The target is an acylphosphatase from Bacillales: MIKQHIVVHGKVQGVGFRNFTLAEARKLGIKGWVRNKANGTVEIEAEGTEKKMGHFLDSIAEGSKFSKVQNLDISEIDAVQHKGTFEVKY

Our starting binder is this nanobody, numbered sequentially along its chain: EVQLVESGGGLVQPGGSLTLSCAASGFTISTYPLAWYRQAPGKKRELVAYIFSNGITSYMKSVKGRFTISRDNAKNSVYLQMNSLRAEDTAVYYCAALDTSSDDLYWGQGTLVTVSS

Backbone model:
């Protein structure tokens, strides 16, 4: 299992990106959460297998129809806070 | 047959540089997400850098600013330029390619990088 903190930069707020992220995570079995940050970025904590995380990250980098992803900052983390699912966090 | 072959590993002093290469055969890399991973002795394999299918790159925080991932579609190859190497960068480095249509993850055999005085 891979556990990562991800910050998504670009035109990623107000364009359905959190719901897109939720849908992709549920499809792939990724556990964790997504939220908007005050600085205009989207923050994700995610946990999954190497294969599913690779697929998830590629989908996030592509982004939703109205988003424009410019960069992903990825860090390894010790734990992902979740209840066995993926959620939008306020 | 899909094959990824890494090269360019070796012994280097702290502060030095290396370029790793990964040659792909049996498929065309141009639209694949590609990554470099590394595994230090006694540790789990960890992500180093991604180059996504759309060309966006991402780096592990500890290597950002020091390492650069790139691809050369004409040579069907992916590269990792490693600068300002530290002892903690010592690991076997692996090239990986993700076929998102089949969810297949392909790995190379690895190339050893040792950073030591």
């Amino acid at each position: 299992m891979i556990k990562q903190h991800i910050v998504v930069h670009g035109k990623v707020q107000g364009v359905g990106f959190r719901n897109f992220t939720l849908a992709e995570a549920r499809k792939l079995g990724i556990k964790g959460w997504v939220r908007n940050k005050a600085n205009g970025t989207v923050e994700i904590e995610a946990e999954g297998t190497e294969k599913k995380m690779g697929h998830f990250l590629d989908s996030i980098a592509e982004g939703s129809k109205f988003s424009k992803v410019q960069n992903l900052d990825i860090s390894e983390i010790d734990a992902v806070q979740h209840k066995g699912t993926f959620e939008v966090k306020y | 047959e899909v094959q990824l072959v890494e090269s360019g590993g070796g012994l280097v002093q702290p502060g030095g540089s290396l370029t790793l290469s990964c040659a792909a055969s049996g498929f065309t890399i141009s639209t694949y997400p590609l990554a470099w991973y590394r595994q230090a002795p006694g540790k789990k394999r960890e992500l180093v850098a991604y180059i996504f299918s759309n060309g966006i790159t991402s780096y592990m925080k500890s290597v950002k600013g020091r390492f650069t991932i790139s691809r050369d579609n004409a040579k069907n190859s992916v590269y990792l330029q490693m600068n300002s190497l530290r002892a903690e960068d010592t690991a076997v480095y692996y090239c990986a390619a993700l076929d998102t249509s089949s969810d297949d993850l392909y790995w190379g055999q690895g190339t050893l990088v040792t950073v030591s005085s």

Every structure and effect here comes from computing and comparing predicted complexes, not from measurement.

## Mutant 1

Applied to this binder, F52M + Y59E is predicted to be highly detrimental. The binder's Phe52 rests against the target's Leu57, Asp58, Ala61 and Leu72, while its Tyr59 only grazes target Ile74. The mutant has no reliable docking position. Losing the broad ring at 52 is the likelier cause, though the changes come together.

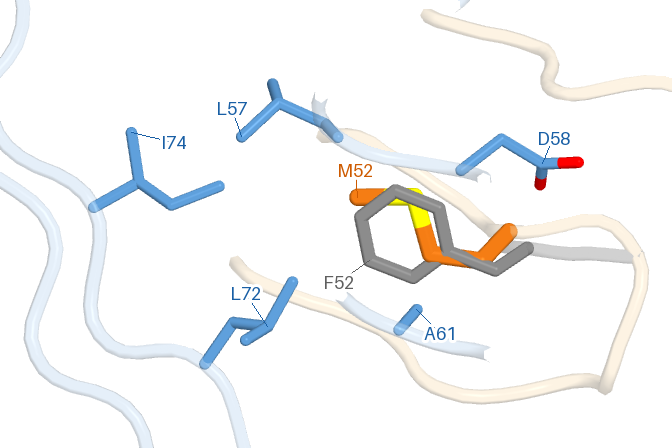
F52M beside target Leu57, Asp58, Ala61 and Leu72, with the old side chain gray, the new one orange and target residues blue. These views use one predicted model apiece and draw its polar contacts as dashes; a bond that most other predictions lack is treated as absent in the text.

## Mutant 2

With N54D + L98R, the modelled binder holds the target far less firmly. Originally, its Asn54 hydrogen-bonds to the backbone of target Ala61, and its Leu98 lies against target Gly54 and His55. Now the complex is uncertain, perhaps because aspartate lacks asparagine's hydrogen-bond donor, or because arginine brings charge into a snug spot.

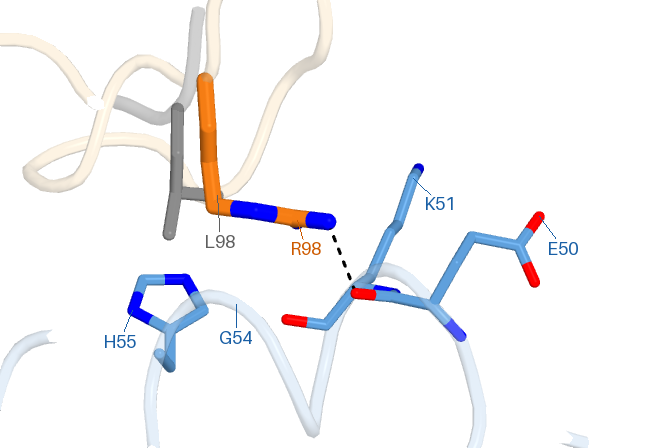
L98R near target Glu50, Lys51, Gly54 and His55.

## Mutant 3

Next comes I56L + D103L, and predicted binding improves. The binder's Leu56 covers target Val69 and Gln70, as isoleucine did. Position 103 gives up a salt bridge to target Lys52 and instead packs against target His55, bonding to it through the backbone, while binder Thr100 loses that histidine. Nonpolar packing may suit this spot better than charge. This becomes our baseline.

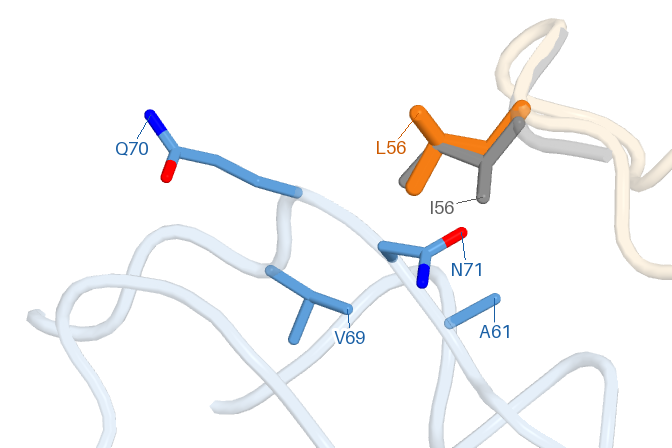
I56L beside target Val69 and Gln70.

## Mutant 4

By the model's reckoning, P33K + L56W is a far weaker binder than the baseline. There, binder Pro33 meets target Asp58, and binder Leu56 meets target Val69 and Gln70. Both replacements are larger and may crowd the interface, but we have no dependable structure to check.

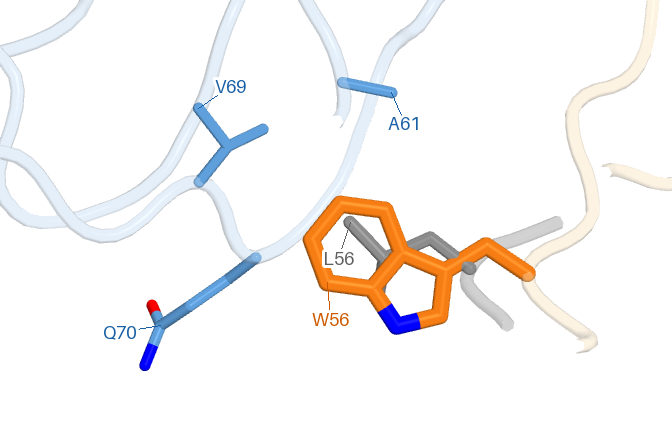
L56W near target Ala61, Val69 and Gln70.

## Mutant 5

With Y50I + S53T, engagement with the target is expected to intensify. The binder's Tyr50 had packed against target Gly54 and bonded to its backbone; isoleucine makes no lasting contact. Binder Thr53 keeps serine's hydrogen bonds to target Asp58, and the backbone of binder Asp104 gains one to target His55. The smaller residue at 50 may let the binder settle differently. We carry both changes forward.

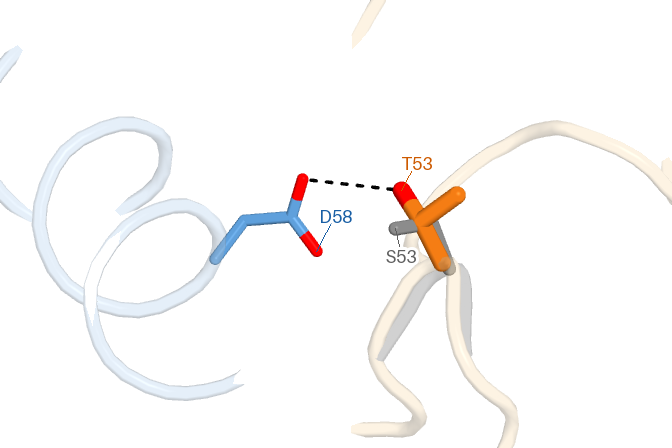
S53T beside target Asp58.

## Mutant 6

T57P + S58T is predicted to be very harmful to binding. Binder position 57 loses its glancing touch with target Asn71. Binder Thr58 keeps the hydrogen bond to target Leu72's backbone and adds packing on target Ile74, but binder Leu56 leaves target Val69. These small shifts hardly explain so large a drop.

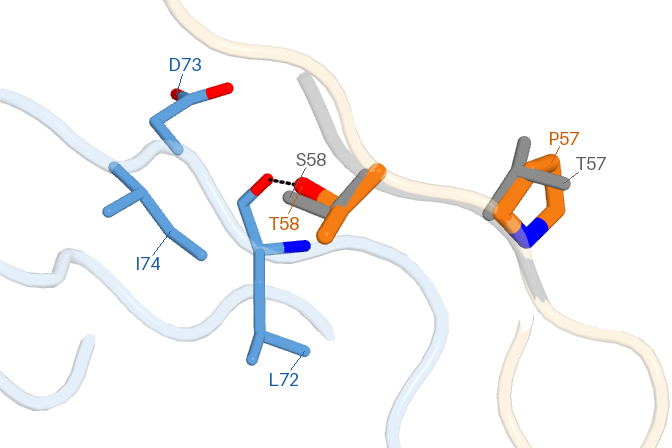
T57P + S58T along target Leu72, Asp73 and Ile74.

## Mutant 7

With S58T + S101R, the binder's computed grip is much looser. Its Thr58 again reaches target Ile74 and its Ile50 gains target Leu57, while position 101 has no steady partner before or after. However, binder Thr53 loses its hydrogen bonds to target Asp58, as does binder Asp104 to target His55, which plausibly outweighs the added packing.

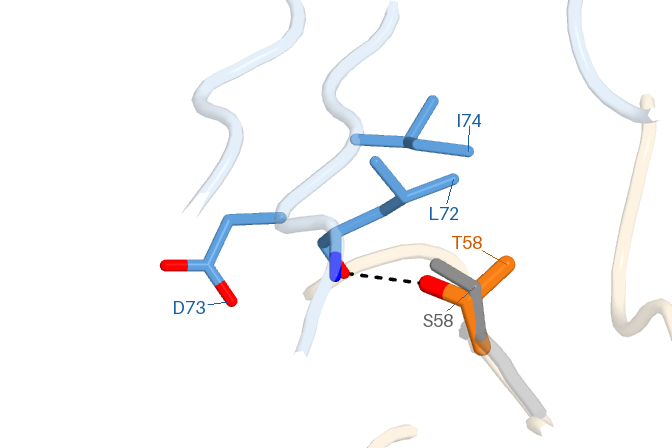
S58T near target Leu72, Asp73 and Ile74.

## Mutant 8

For S58T + D99N, predicted binding worsens sharply. The binder's Thr58 packs against target Leu72 and Ile74, and its position 99 still just brushes target His55. The cost may lie elsewhere: binder Leu56 leaves target Val69, and binder Lys61 and Asp104 lose backbone hydrogen bonds to target Ile74 and His55, respectively.

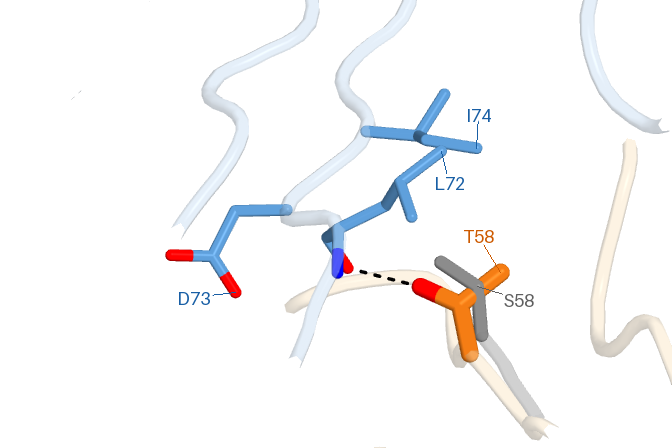
S58T alongside target Leu72, Asp73 and Ile74.

## Mutant 9

The model rates P33L + L103F about as good a binder as the baseline. The binder's Leu33 spans target Gly54 as well as Asp58, and its Phe103 extends from target His55 to Leu28 and Lys51. Binder Thr53 and Thr100 also gain contacts, but binder Met60 leaves target Ile74, Ser75 and Glu76. Gains and losses seem to cancel, and the baseline stays.

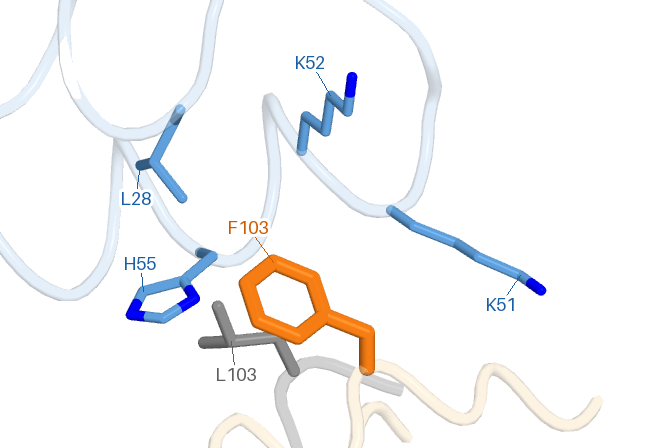
L103F among target Leu28, Lys51, Lys52 and His55.

## Mutant 10

With T53Y + L103S, engagement is expected to fade markedly. Binder Tyr53 reaches target Glu62 with a hydrogen bond, but merely leans on target Asp58, to which threonine had bonded. Binder Ser103 only skims target His55, and binder Met60 again loses its contacts. New contacts elsewhere apparently cannot compensate.

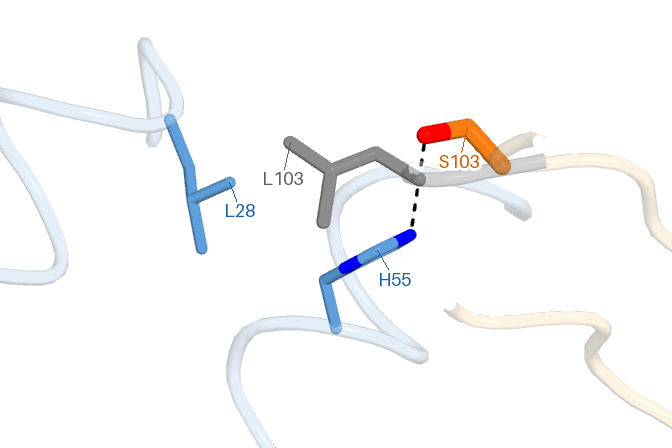
L103S near target Leu28 and His55.

## Mutant 11

Applied together, T53N + D99N + T100H + L105E are predicted to be severely detrimental. No trustworthy complex emerges. Binder positions 99 and 100 had only light contacts, but its Thr53 bonded to target Asp58 and its Leu105 lay against target Glu50 and Lys51. Placing a glutamate beside that Glu50 could cause repulsion.

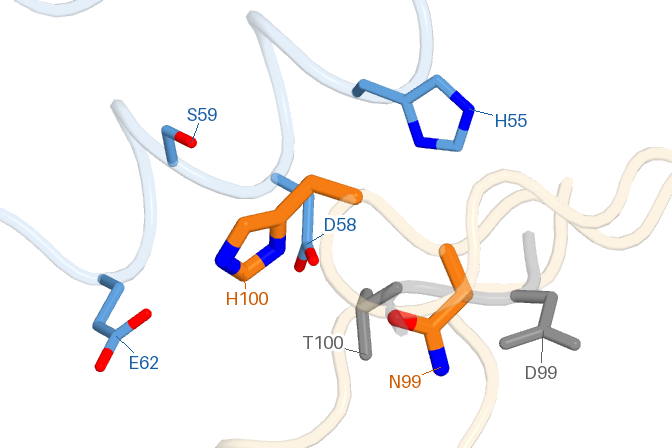
D99N + T100H near target His55, Asp58, Ser59 and Glu62.

## Mutant 12

With F52I + N54Y + D99L + L103R, the modelled binder holds on far less firmly. It cannot be placed with confidence. The changes remove its ring at 52, its asparagine bonded to target Ala61 and its leucine against target His55, so we cannot assign the blame.

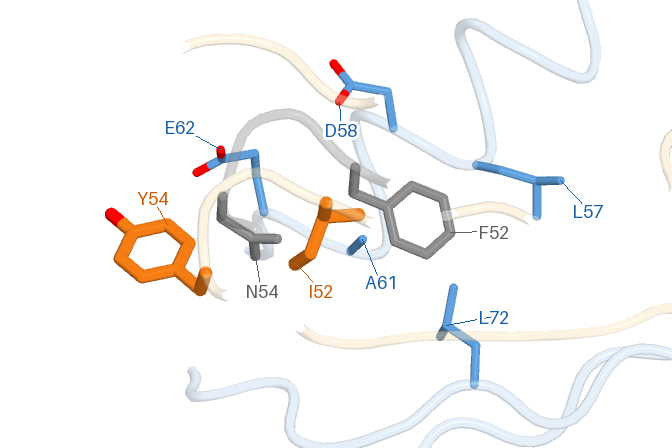
F52I + N54Y beside target Leu57, Asp58, Ala61, Glu62 and Leu72.

## Mutant 13

Turning to L56G + Y59V + L103H + D104N, computed binding worsens. Without a side chain, binder Gly56 abandons target Val69 and Gln70, while binder Val59 stays peripheral. The binder's His103 and Asn104 only brush target Lys51 and His55, and its Arg45 loses a salt bridge to target Glu50. The interface seems to thin in several places.

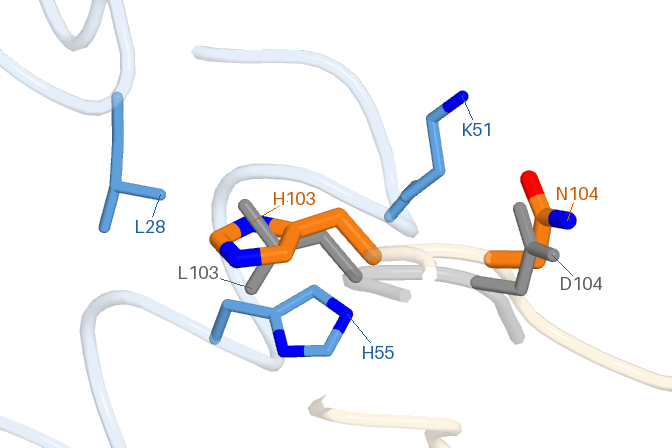
L103H + D104N near target Leu28, Lys51 and His55.

## Mutant 14

By the model's reckoning, F52Y + N54M + Y59Q + L103N binds more weakly than the baseline. Binder Tyr52 keeps most of phenylalanine's partners but loses target Leu72, and binder Met54 replaces the hydrogen bond to target Ala61 with packing. The binder's Gln59 remains marginal, while its Asn103 trades packing on target His55 for a backbone bond to target Lys51. Any of these losses could contribute.

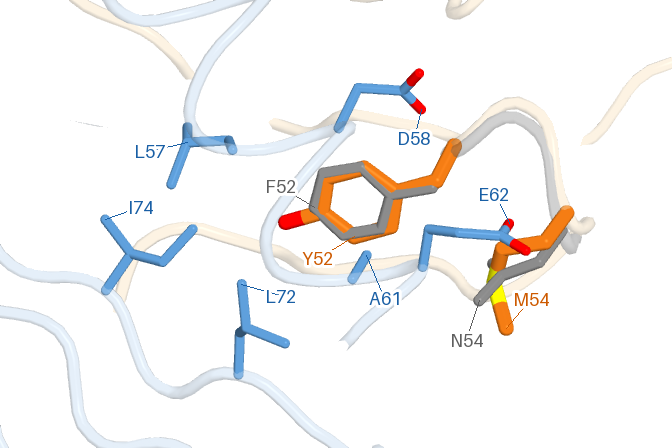
F52Y + N54M among target Leu57, Asp58, Ala61 and Leu72.

## Mutant 15

With P33L + T57P + S58T + D99N, engagement is expected to strengthen. The binder's Leu33 covers target Gly54 and Asp58, and its Thr58 packs against target Leu72 and Ile74 while keeping its hydrogen bond. Binder Pro57 and Asn99 make little or no contact. Elsewhere, binder Thr53 adds packing on target Asp58 and binder Thr100 bonds through its backbone to target His55, although some contacts go, including binder Leu56's with target Val69.

Notice that each change has already appeared in a mutant that tied or lost badly, so the benefit seems to depend on the combination. This becomes the baseline.

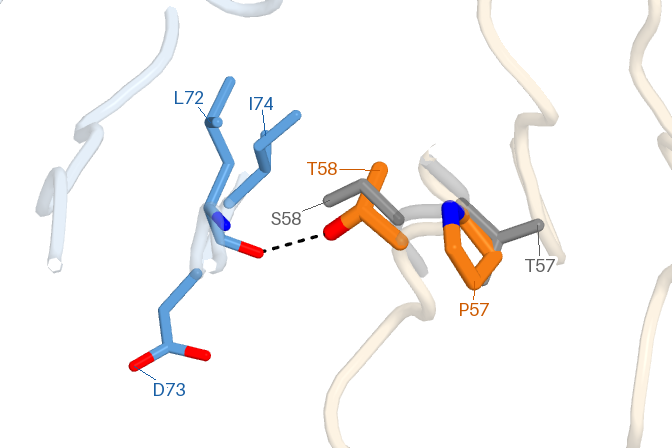
T57P + S58T beside target Leu72, Asp73 and Ile74.

## Mutant 16

F52D + T58A is predicted to be deeply damaging to binding. No convincing arrangement survives. Aspartate puts a negative charge where the binder's ring met target Leu57, Leu72 and the acidic Asp58, and alanine removes the hydroxyl that bonded to target Leu72's backbone. Both are plausible causes.

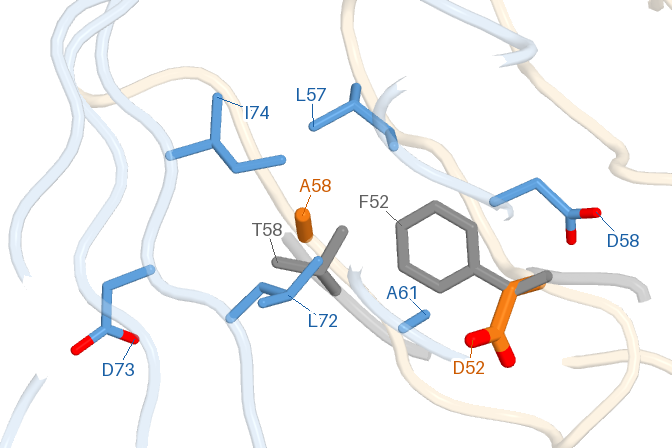
F52D + T58A near target Leu57, Asp58, Ala61, Leu72 and Ile74.

## Mutant 17

With F52L + L56F + L98I + L105V, the binder's predicted hold is far weaker. In the baseline, its Phe52 occupies the usual patch, its Leu56 meets target Gln70, and its Leu98 and Leu105 share target Lys51. Every replacement is hydrophobic, yet the docking becomes unreliable, suggesting that shape matters too.

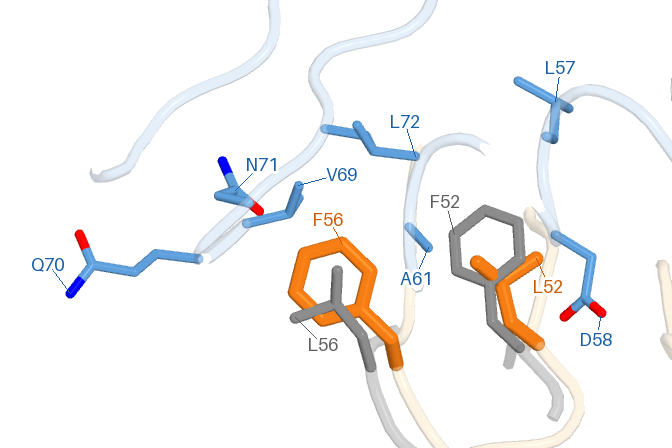
F52L + L56F near target Leu57, Ala61, Val69, Gln70 and Leu72.

## What the predictions favor

The best design is mutant 15, predicted to bind far better than the start. It combines I56L + D103L, Y50I + S53T and P33L + T57P + S58T + D99N: EVQLVESGGGLVQPGGSLTLSCAASGFTISTYLLAWYRQAPGKKRELVAIIFTNGLPTYMKSVKGRFTISRDNAKNSVYLQMNSLRAEDTAVYYCAALNTSSLDLYWGQGTLVTVSS

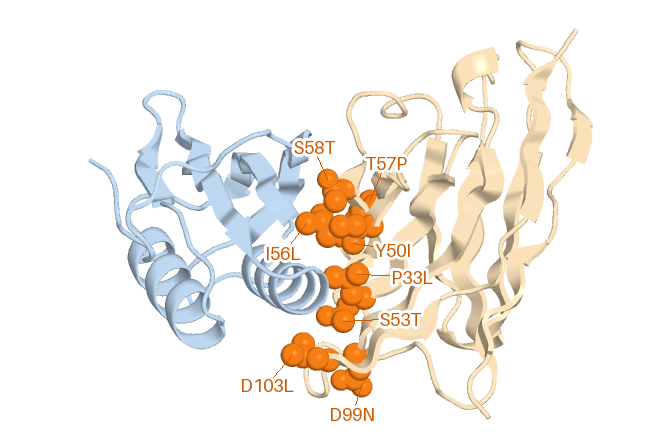
The final complex, with the target pale blue, the binder pale orange and side chains that differ from the start as orange spheres.

Because changes always come in groups, lessons about single positions are inferences. The predictions favor phenylalanine at binder position 52, bridging the target's helix at Leu57, Asp58 and Ala61 and its strand at Leu72. Around it, they favor compact hydrogen-bonding side chains: threonine at 53 for target Asp58, asparagine at 54 for target Ala61's backbone, and a hydroxyl at 58 for target Leu72's backbone. Threonine at 58 succeeds only in the mutant that also carries Leu33, Pro57 and Asn99.

Leucines at binder positions 33, 98, 103 and 105 suit the target helix from Glu50 to Asp58, despite its charges, and another at 56 meets target Gln70. The predictions argue against replacing the binder's Phe52, putting charges at these packing positions, making position 56 very large or very small, and sacrificing the hydrogen bonds to target Asp58.